Reading a nanobody interface with an ArsR-type domain, swap by swap

The surface this nanobody covers is mostly helical, with leucines and aromatic side chains set among charged residues. It belongs to an HTH arsR-type domain-containing protein from Geothermobacter.

Target sequence: MREYARFFKALSDPTRLRILLLLSRGELSVGDLTRSLKLPQSTVSRHLAYLRGAGWVDDRRDGVRIIYQLVKSGIDMQRRLLFLLEKELYDLPVVQQDFKARDNLKQAQPARQAPTAGVPPDRSYR

Starting nanobody: QVQLQESGGGLVQPGGSLRLSCAASGRTSSSSLLSWFRQAPGKEREFVATALYSEELAFYADSVQGRFTVSRDNAKNTVYLQMNSLKPEDTAVYYCAIIDFRRISAGSFYWGQGTQVTVSS

This is the structural model for those sequences.
């Protein structure tokens, strides 16, 4: 019960909602989130820690980067709730600006997931 | 600022039905999330169901899936929980809670006072 109460309480902050909506479209690094939201990294990191503690997101390391994603295991309610939230909030200018900023970052930054150990980087993408 | 008032609890026999209401006072929008929780004696408060706009956009705990239905009357700012095929295990104080996504400020998550449901012969 406390876990569900914290789970729903996480949705009571506009910045956390914006983070969740961005992550509903795919995983992002802290840097990508910061640039998309146009907020200080310390602010974004604080909210990400809250969301992780509330069971909404988890993280993994990818080299020197930390990548955040929605918790994937066994949560149909999370996906359906985020779909509803996007429907309800899509017309807010700040949300439209967040998605546009994310899209612009993806266009300007081709996939940078180079193979790890044992494979030289492909110079044609540098 | 939002105030919630639950009603409709009572004593019912196993297999019976009850309909709970949660009326929200104050200004809310159709962008609010209204949820039902319950707390049985000696247990933690657990999630029951949630609704946004209509029954078609609802989520249920596995323990009540197929037996409970949420619905919402936005004109009355009221959410209903129709409880069918009640079991003694459904005995609990039922609470509603609300988050209003378009009026988010500190403390946007509100609880009602609860209504007792007792399923017993």
């Amino acid at each position: 019960m406390r876990e569900y109460a914290r789970f729903f309480k996480a949705l009571s902050d506009p910045t956390r909602l914006r983070i969740l909506l961005l992550l509903s479209r795919g995983e992002l690094s802290v840097g990508d989130l910061t640039r998309s939201l146009k907020l200080p990294q310390s602010t974004v990191s604080r909210h990400l820690a809250y969301l992780r503690g509330a069971g909404w997101v988890d993280d993994r390391r990818d080299g020197v980067r930390i990548i955040y994603q929605l918790v994937k295991s066994g949560i149909d309610m999370q996906r359906r709730l985020l779909f509803l939230l996007e429907k309800e909030l899509y017309d807010l200018p700040v949300v439209q600006q967040d998605f546009k900023a994310r899209d612009n970052l993806k266009q300007a930054q081709p996939a940078r997931q180079a193979p790890t150990a044992g494979v030289p980087p492909d110079r044609s993408y540098r | 600022q939002v105030q919630l008032q639950e009603s409709g609890g009572g004593l019912v026999q196993p297999g019976g039905s009850l309909r709970l209401s949660c009326a929200a006072s104050g200004r809310t929008s159709s962008s609010s999330l209204l949820s039902w929780f319950r707390q049985a004696p000696g247990k933690e408060r657990e999630f029951v169901a949630t609704a946004l706009y209509s029954e078609e956009l609802a989520f249920y705990a596995d323990s009540v899936q197929g037996r409970f239905t949420v619905s919402r009357d936005n004109a009355k700012n009221t959410v209903y929980l129709q409880m069918n095929s009640l079991k003694p295990e459904d005995t609990a104080v039922y609470y509603c809670a609300i988050i209003d996504f378009r009026r988010i400020s500190a403390g946007s998550f509100y609880w009602g006072q609860g209504t007792q449901v007792t399923v017993s012969s």

All structures and binding outcomes here come from modelling, and none is measured. Numbering runs sequentially along each chain, without an antibody scheme. Every swap is in the binder, and each design is built on and compared with the best design so far.

The first design is p.Leu33Arg + p.Tyr53Leu. Leu33 in CDR1 rests against the target's Phe8 and Leu81, while Tyr53 in CDR2 grazes the target's Glu88. Predicted affinity falls steeply. The model cannot place this binder reliably, so there are no new contacts to read. A charge between two hydrophobic residues is a plausible cause, though the swaps are not separated.

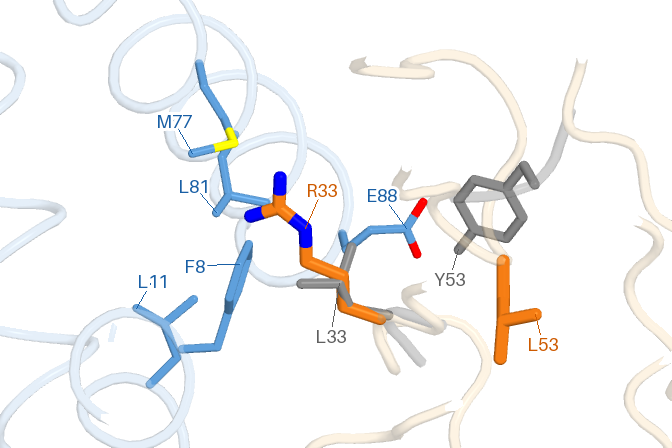
The p.Leu33Arg + p.Tyr53Leu design laid onto the earlier pose, with old side chains gray, new ones orange and target residues blue, including Phe8, Leu81 and Glu88. In every panel, a dashed line is a polar contact in that particular model; some don't hold up in repeat predictions, and the text doesn't count them.

Next is p.Ile99Asp, in CDR3, where isoleucine touches the target's Phe8, Leu11 and Ser12. The calculation suggests far poorer binding. Again no trustworthy pose emerges. Aspartate would probably have to shed water in this greasy spot with little compensation.

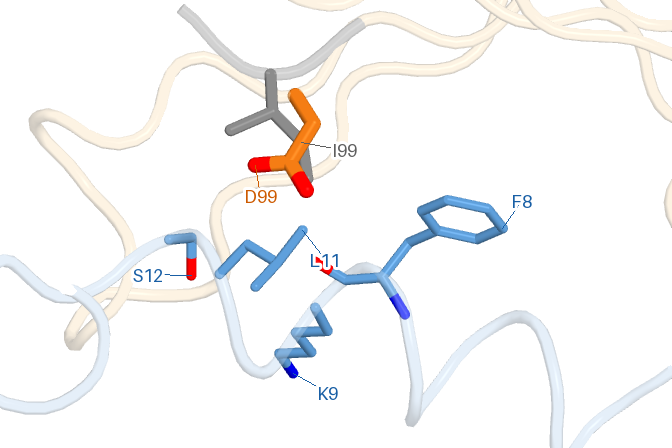
The p.Ile99Asp design laid onto the earlier pose, beside target Phe8, Lys9, Leu11 and Ser12.

In p.Ser35Pro, the CDR1 serine being replaced only brushes the target's Phe8. Predicted binding is stronger, and this becomes the best design so far. Proline makes no consistent contact here, but its surroundings adjust: binder Tyr53 takes over from Leu52 and Leu57 on the target's Leu84, Phe59 reaches target Asp76, and Phe47 leaves target Met77. The benefit may be indirect, through backbone shape.

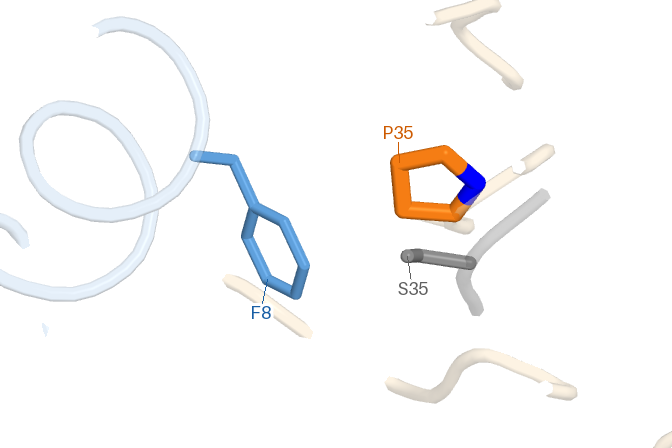
The p.Ser35Pro swap with target Phe8.

With Pro35 kept, the next design is p.Tyr53Glu + p.Ile104Phe. Tyr53 now lies against the target's Leu84, and Ile104 in CDR3 against its Pro14 and Leu17. This binder is predicted to stick better, and both swaps carry forward. Glu53 retains Leu84 and forms a salt bridge with the target's Lys87, while Phe104 touches target Pro14 and Leu92. Either the charge pairing or the larger hydrophobic surface could be responsible.

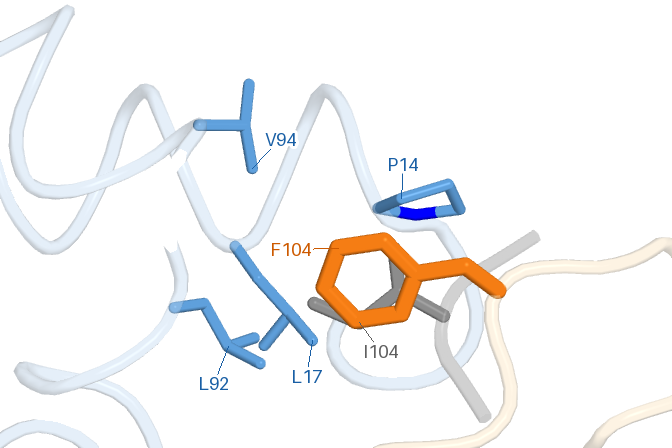
The p.Ile104Phe swap among target Pro14, Leu17, Leu92 and Val94.

The p.Thr28Ile swap changes a CDR1 residue with no lasting target contact. In the model it seems to help binding, so it joins the best design so far. Ile28 makes no lasting contact either, although the hydrogen bond to the target's Glu88 passes from binder Ser31 to Ser30. The loop may settle differently, but the contacts do not really explain the gain.

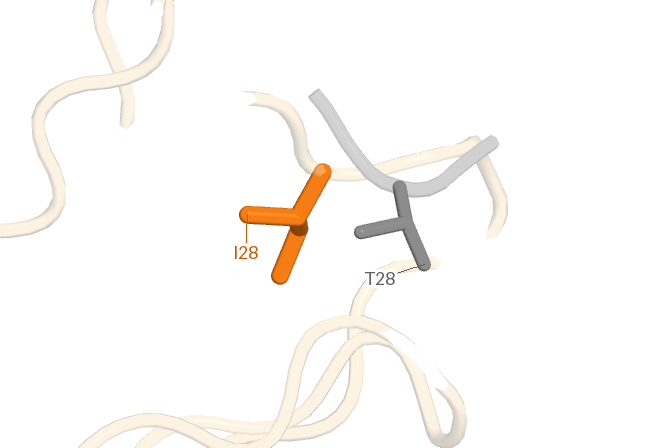
The p.Thr28Ile swap, with no target residue near enough to draw.

Then comes p.Leu33Asn, at the leucine resting on the target's Phe8 and Leu81. The result is a large loss of predicted affinity, and the pose is too uncertain to interpret. Asparagine is uncharged and close to leucine in size. Together with the arginine design, this suggests that the site needs a nonpolar side chain.

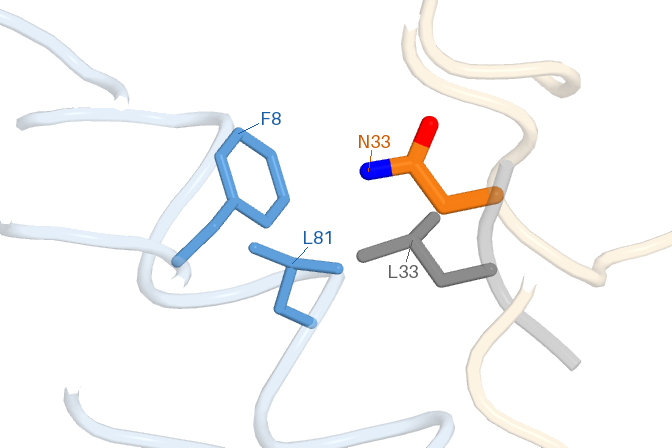
The p.Leu33Asn swap with target Phe8 and Leu81.

For p.Phe104Leu, the starting point is a ring that now sits against the target's Pro14 and Leu17. The calculation suggests essentially unchanged binding, and Phe104 stays. Leucine reaches the same partners, though binder Ser108 loses its hydrogen bond to the backbone of target Ser12. This patch apparently accepts a hydrophobic side chain with or without a ring.

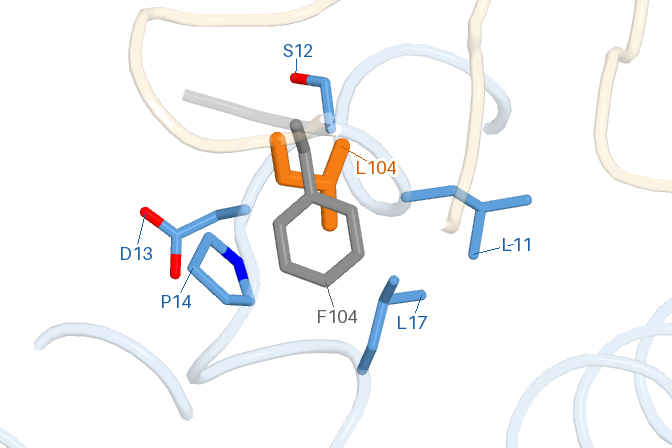
The p.Phe104Leu swap near target Leu11, Pro14 and Leu17.

In p.Glu55Ser + p.Ser108Leu, Glu55 of CDR2 has no regular target partner, while Ser108 of CDR3 makes that bond to the target's Ser12 backbone. Predicted binding is much weaker than for the best design so far. Ser55 stays out of contact, and Leu108 leans on Ser12 without the hydrogen bond. The bond from binder Ser30 to target Glu88 also goes, as does a close approach of like charges between binder Glu44 and target Glu3. Leucine may be too bulky here, but Ser55 could contribute.

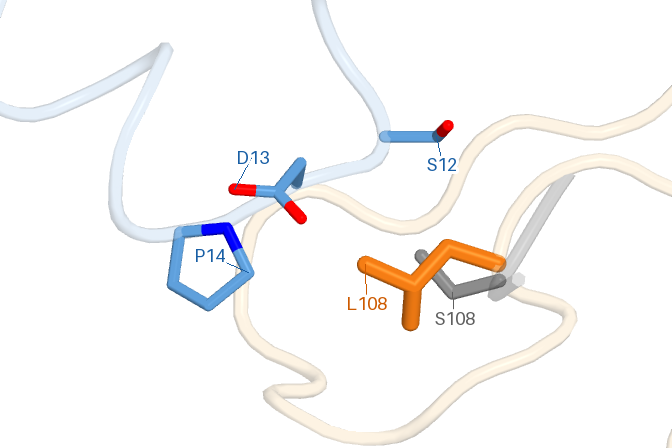
The p.Ser108Leu swap beside target Ser12, Asp13 and Pro14.

The p.Ser30Phe + p.Leu57Phe design replaces the serine bonded to the target's Glu88 and a CDR2 leucine lying along its Arg80. This binder is expected to stick far worse. Phe30 finds no stable partner, Phe57 stays on Arg80, and binder Ser108 loses its backbone bond to the target. Trading a polar contact for an unused ring looks costly, although neither swap is tested alone.

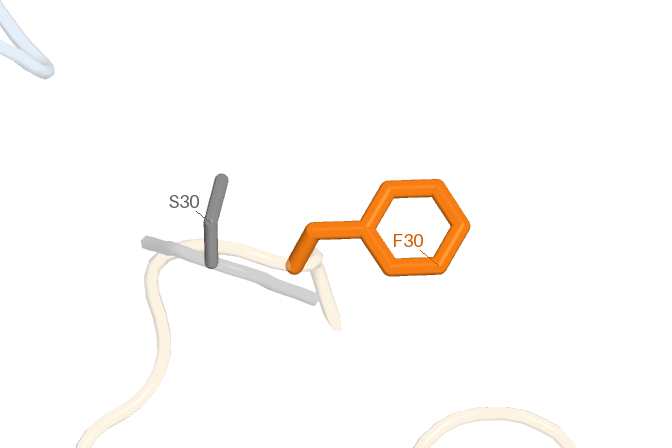
The p.Ser30Phe swap, with the old binder laid onto the new pose and no target residue close enough to draw.

With p.Phe101Trp, the change falls on a CDR3 ring nestled among the target's Leu11, Leu84, Leu85 and Leu89. It seems to hurt modelled binding badly. Tryptophan gives up Leu11 for target Leu81, binder Phe104 picks up Leu89, and binder Ser30 loses its bond to target Glu88. The leucine cluster probably fits phenylalanine closely, so a larger ring has to sit differently.

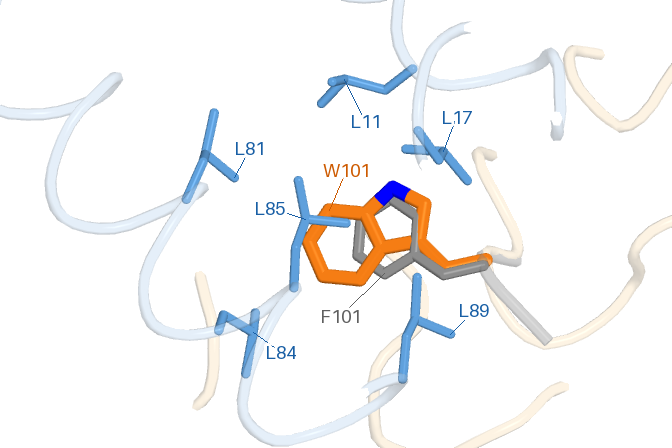
The p.Phe101Trp swap among target Leu11, Leu17, Leu81, Leu84, Leu85 and Leu89.

Next door is p.Arg102Trp. The arginine hydrogen-bonds to the backbone of the target's Glu88 and forms a salt bridge with its Asp91. Predicted affinity drops. Tryptophan makes neither interaction and only skims target Leu89. Binder Arg103 reaches target Leu92, but Phe101 leaves Leu89, and binder Ser30 and Ser108 lose their hydrogen bonds. This acidic edge likely suits a long, positive donor.

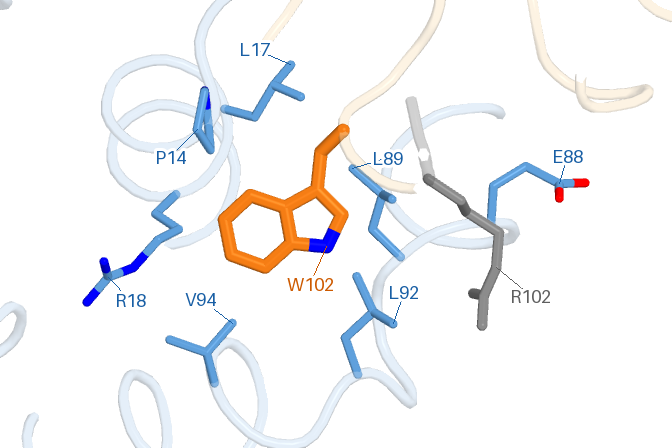
The p.Arg102Trp swap near target Glu88, Leu89 and Leu92.

The p.Ser108Glu design revisits the serine bonded to the target's Ser12 backbone. The calculation points to poorer binding. Glutamate hardly reaches Ser12, and the bond is gone. Since that bond also disappears in p.Phe104Leu at no evident predicted cost, side-chain size may matter too, which would fit both glutamate and leucine at position 108.

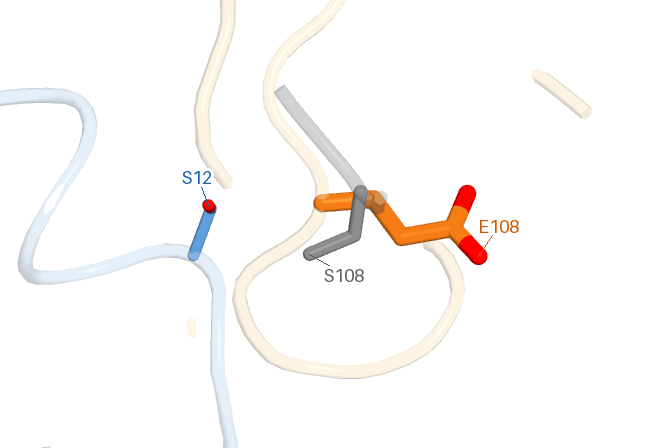
The p.Ser108Glu swap with target Ser12.

In CDR2, p.Leu52Pro + p.Ser54Thr alters a leucine touching the target's Arg80 and Leu81, and a serine with no consistent contact. Predicted binding is weaker than for the best design so far. Pro52 and Thr54 only graze target Leu84 and Lys87, respectively. Binder Glu56 gains a backbone hydrogen bond to Arg80 and Leu57 meets target Phe83, while Ser31 leaves target Glu88. Lost leucine packing may outweigh these additions, though the threonine's share is unknown.

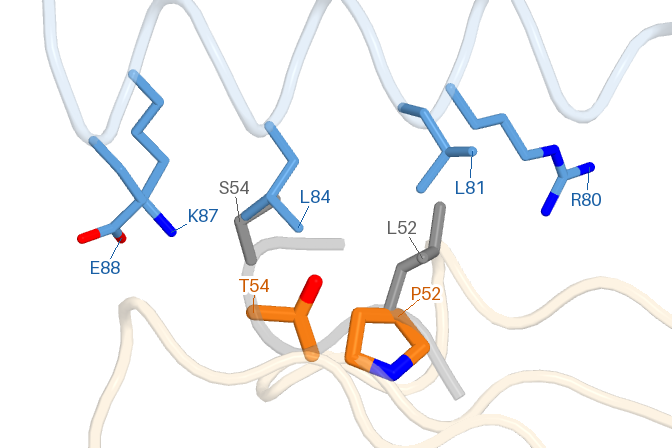
The p.Leu52Pro + p.Ser54Thr swaps near target Arg80, Leu81, Leu84 and Lys87.

The p.Leu52Phe design puts a ring in place of that same leucine on the target's Arg80 and Leu81. This binder is predicted to stick much worse. Phenylalanine keeps both partners and adds target Met77, while binder Ser108 loses its hydrogen bond. Touching more of the target need not mean fitting better, and the ring may crowd the interface.

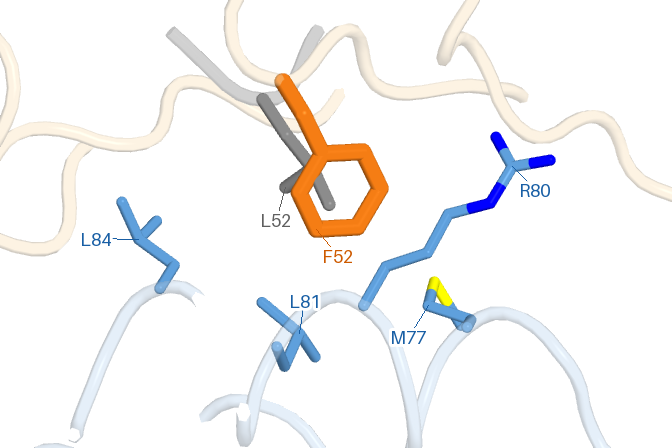
The p.Leu52Phe swap with target Met77, Arg80, Leu81 and Leu84.

Larger still is p.Leu52Trp, again replacing the contact with the target's Arg80 and Leu81. It seems to hurt computed binding severely. Tryptophan lies across target Leu81, Leu84 and Leu85, and binder Phe101 trades Leu84 for target Leu17, as though displaced. All the swaps at position 52 are consistent with a space shaped for leucine.

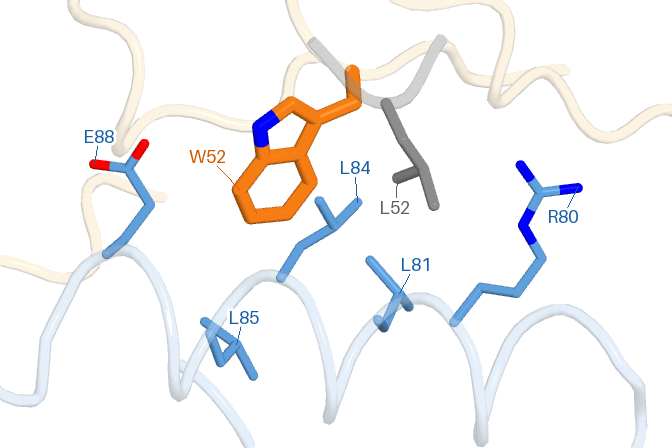
The p.Leu52Trp swap with target Arg80, Leu81, Leu84, Leu85 and Glu88.

The p.Leu57Ile swap moves the branch point of the side chain lying along the target's Arg80. Predicted affinity is about level, and Leu57 is retained. Isoleucine makes the same contact, so either shape can presumably cover the arginine's hydrocarbon stem.

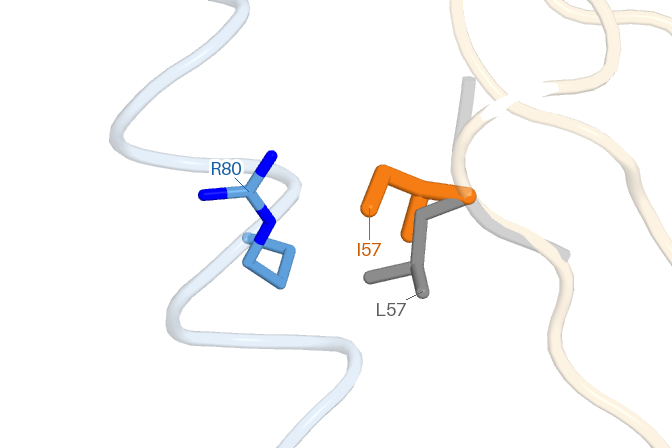
The p.Leu57Ile swap with target Arg80.

In p.Glu55Ser + p.Phe109Glu, Glu55 has no regular partner, and Phe109 of CDR3 rests on the target's Lys9. The calculation suggests far poorer binding. Ser55 remains free, while Glu109 forms a salt bridge with Lys9 and both touches and hydrogen-bonds to target Ser12. Binder Pro35 loses a contact it has by now made with target Phe8. The polar gains may not repay the lost ring, but p.Glu55Ser occurs only in paired designs with large predicted losses and cannot be excluded.

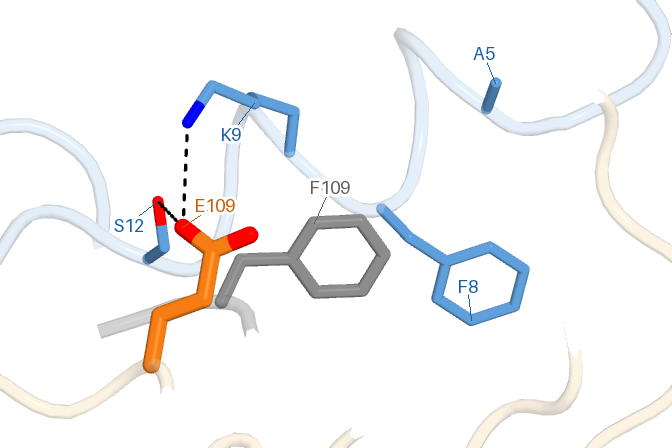
The p.Phe109Glu swap with target Ala5, Phe8, Lys9 and Ser12.

The p.Ser31Arg + p.Phe59Leu design changes a CDR1 serine against the target's Glu88 and a CDR2 ring covering its Asp76, Met77 and Arg80. Predicted binding is far weaker than for the best design so far, and the pose shifts. Arg31 bonds to the Glu88 backbone and pairs with target Asp91, while Leu59 touches Arg80 and target Leu81. Binder Leu52 and Leu57 move onto target Leu84, and binder Ser30 and Pro35 lose their contacts. Either the smaller residue at 59 or the new pull from 31 could be unseating the binder.

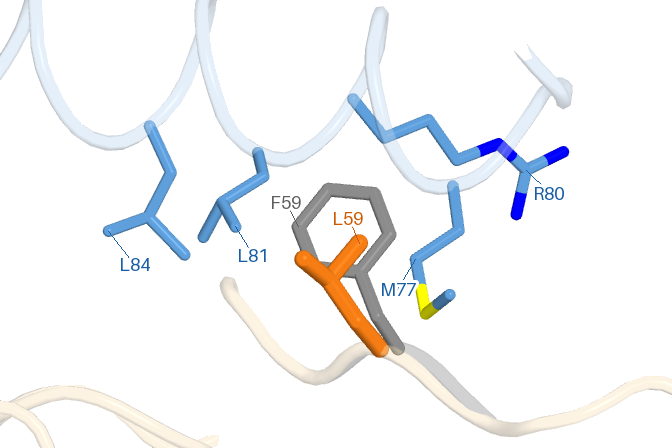
The p.Phe59Leu swap, with the old binder laid onto the new pose, near target Met77, Arg80, Leu81 and Leu84.

The best design overall is p.Thr28Ile + p.Ser35Pro + p.Tyr53Glu + p.Ile104Phe. It is predicted to bind far better than the start, with moderate confidence in the modelled interface. The salt bridge from Glu53 to target Lys87 is not among its final contacts, so that explanation remains tentative.

Final nanobody: QVQLQESGGGLVQPGGSLRLSCAASGRISSSSLLPWFRQAPGKEREFVATALESEELAFYADSVQGRFTVSRDNAKNTVYLQMNSLKPEDTAVYYCAIIDFRRFSAGSFYWGQGTQVTVSS

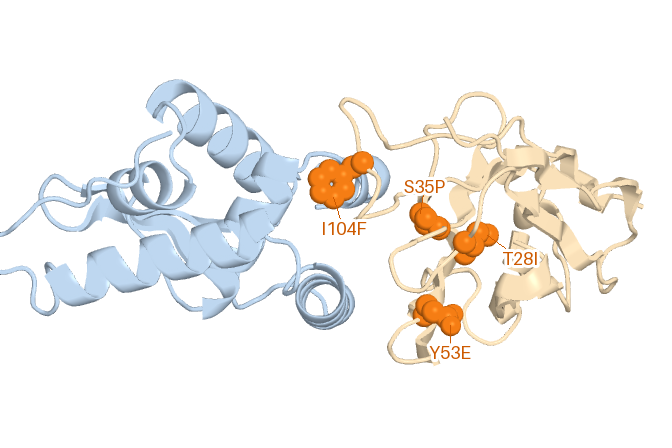
The whole final complex, with the target pale blue, the binder pale orange and side chains that differ from the start as orange spheres.

For this target, the predictions favor a closely fitted hydrophobic center. Binder Leu33 and Ile99 cover target Phe8 and its neighboring leucines, Phe101 sits in the leucine cluster, and Leu52 meets target Arg80 and Leu81. Framework Phe37 and Phe47 cover target Tyr4 and Phe8, though neither is varied. Pro35 and Ile28 are favored for less obvious reasons. Position 104 accepts phenylalanine or leucine, and position 57 leucine or isoleucine.

Around that center, the predictions favor Arg102 facing target Glu88 and Asp91, and a small hydrogen-bonding residue at 108 by the target's Ser12 backbone. Ser30, Phe59 and Phe109 look worth keeping, on evidence from paired swaps only. They argue against polar or charged residues at 33 and 99, against enlarging 52 or 101, and against counting on a new salt bridge to make up for lost packing.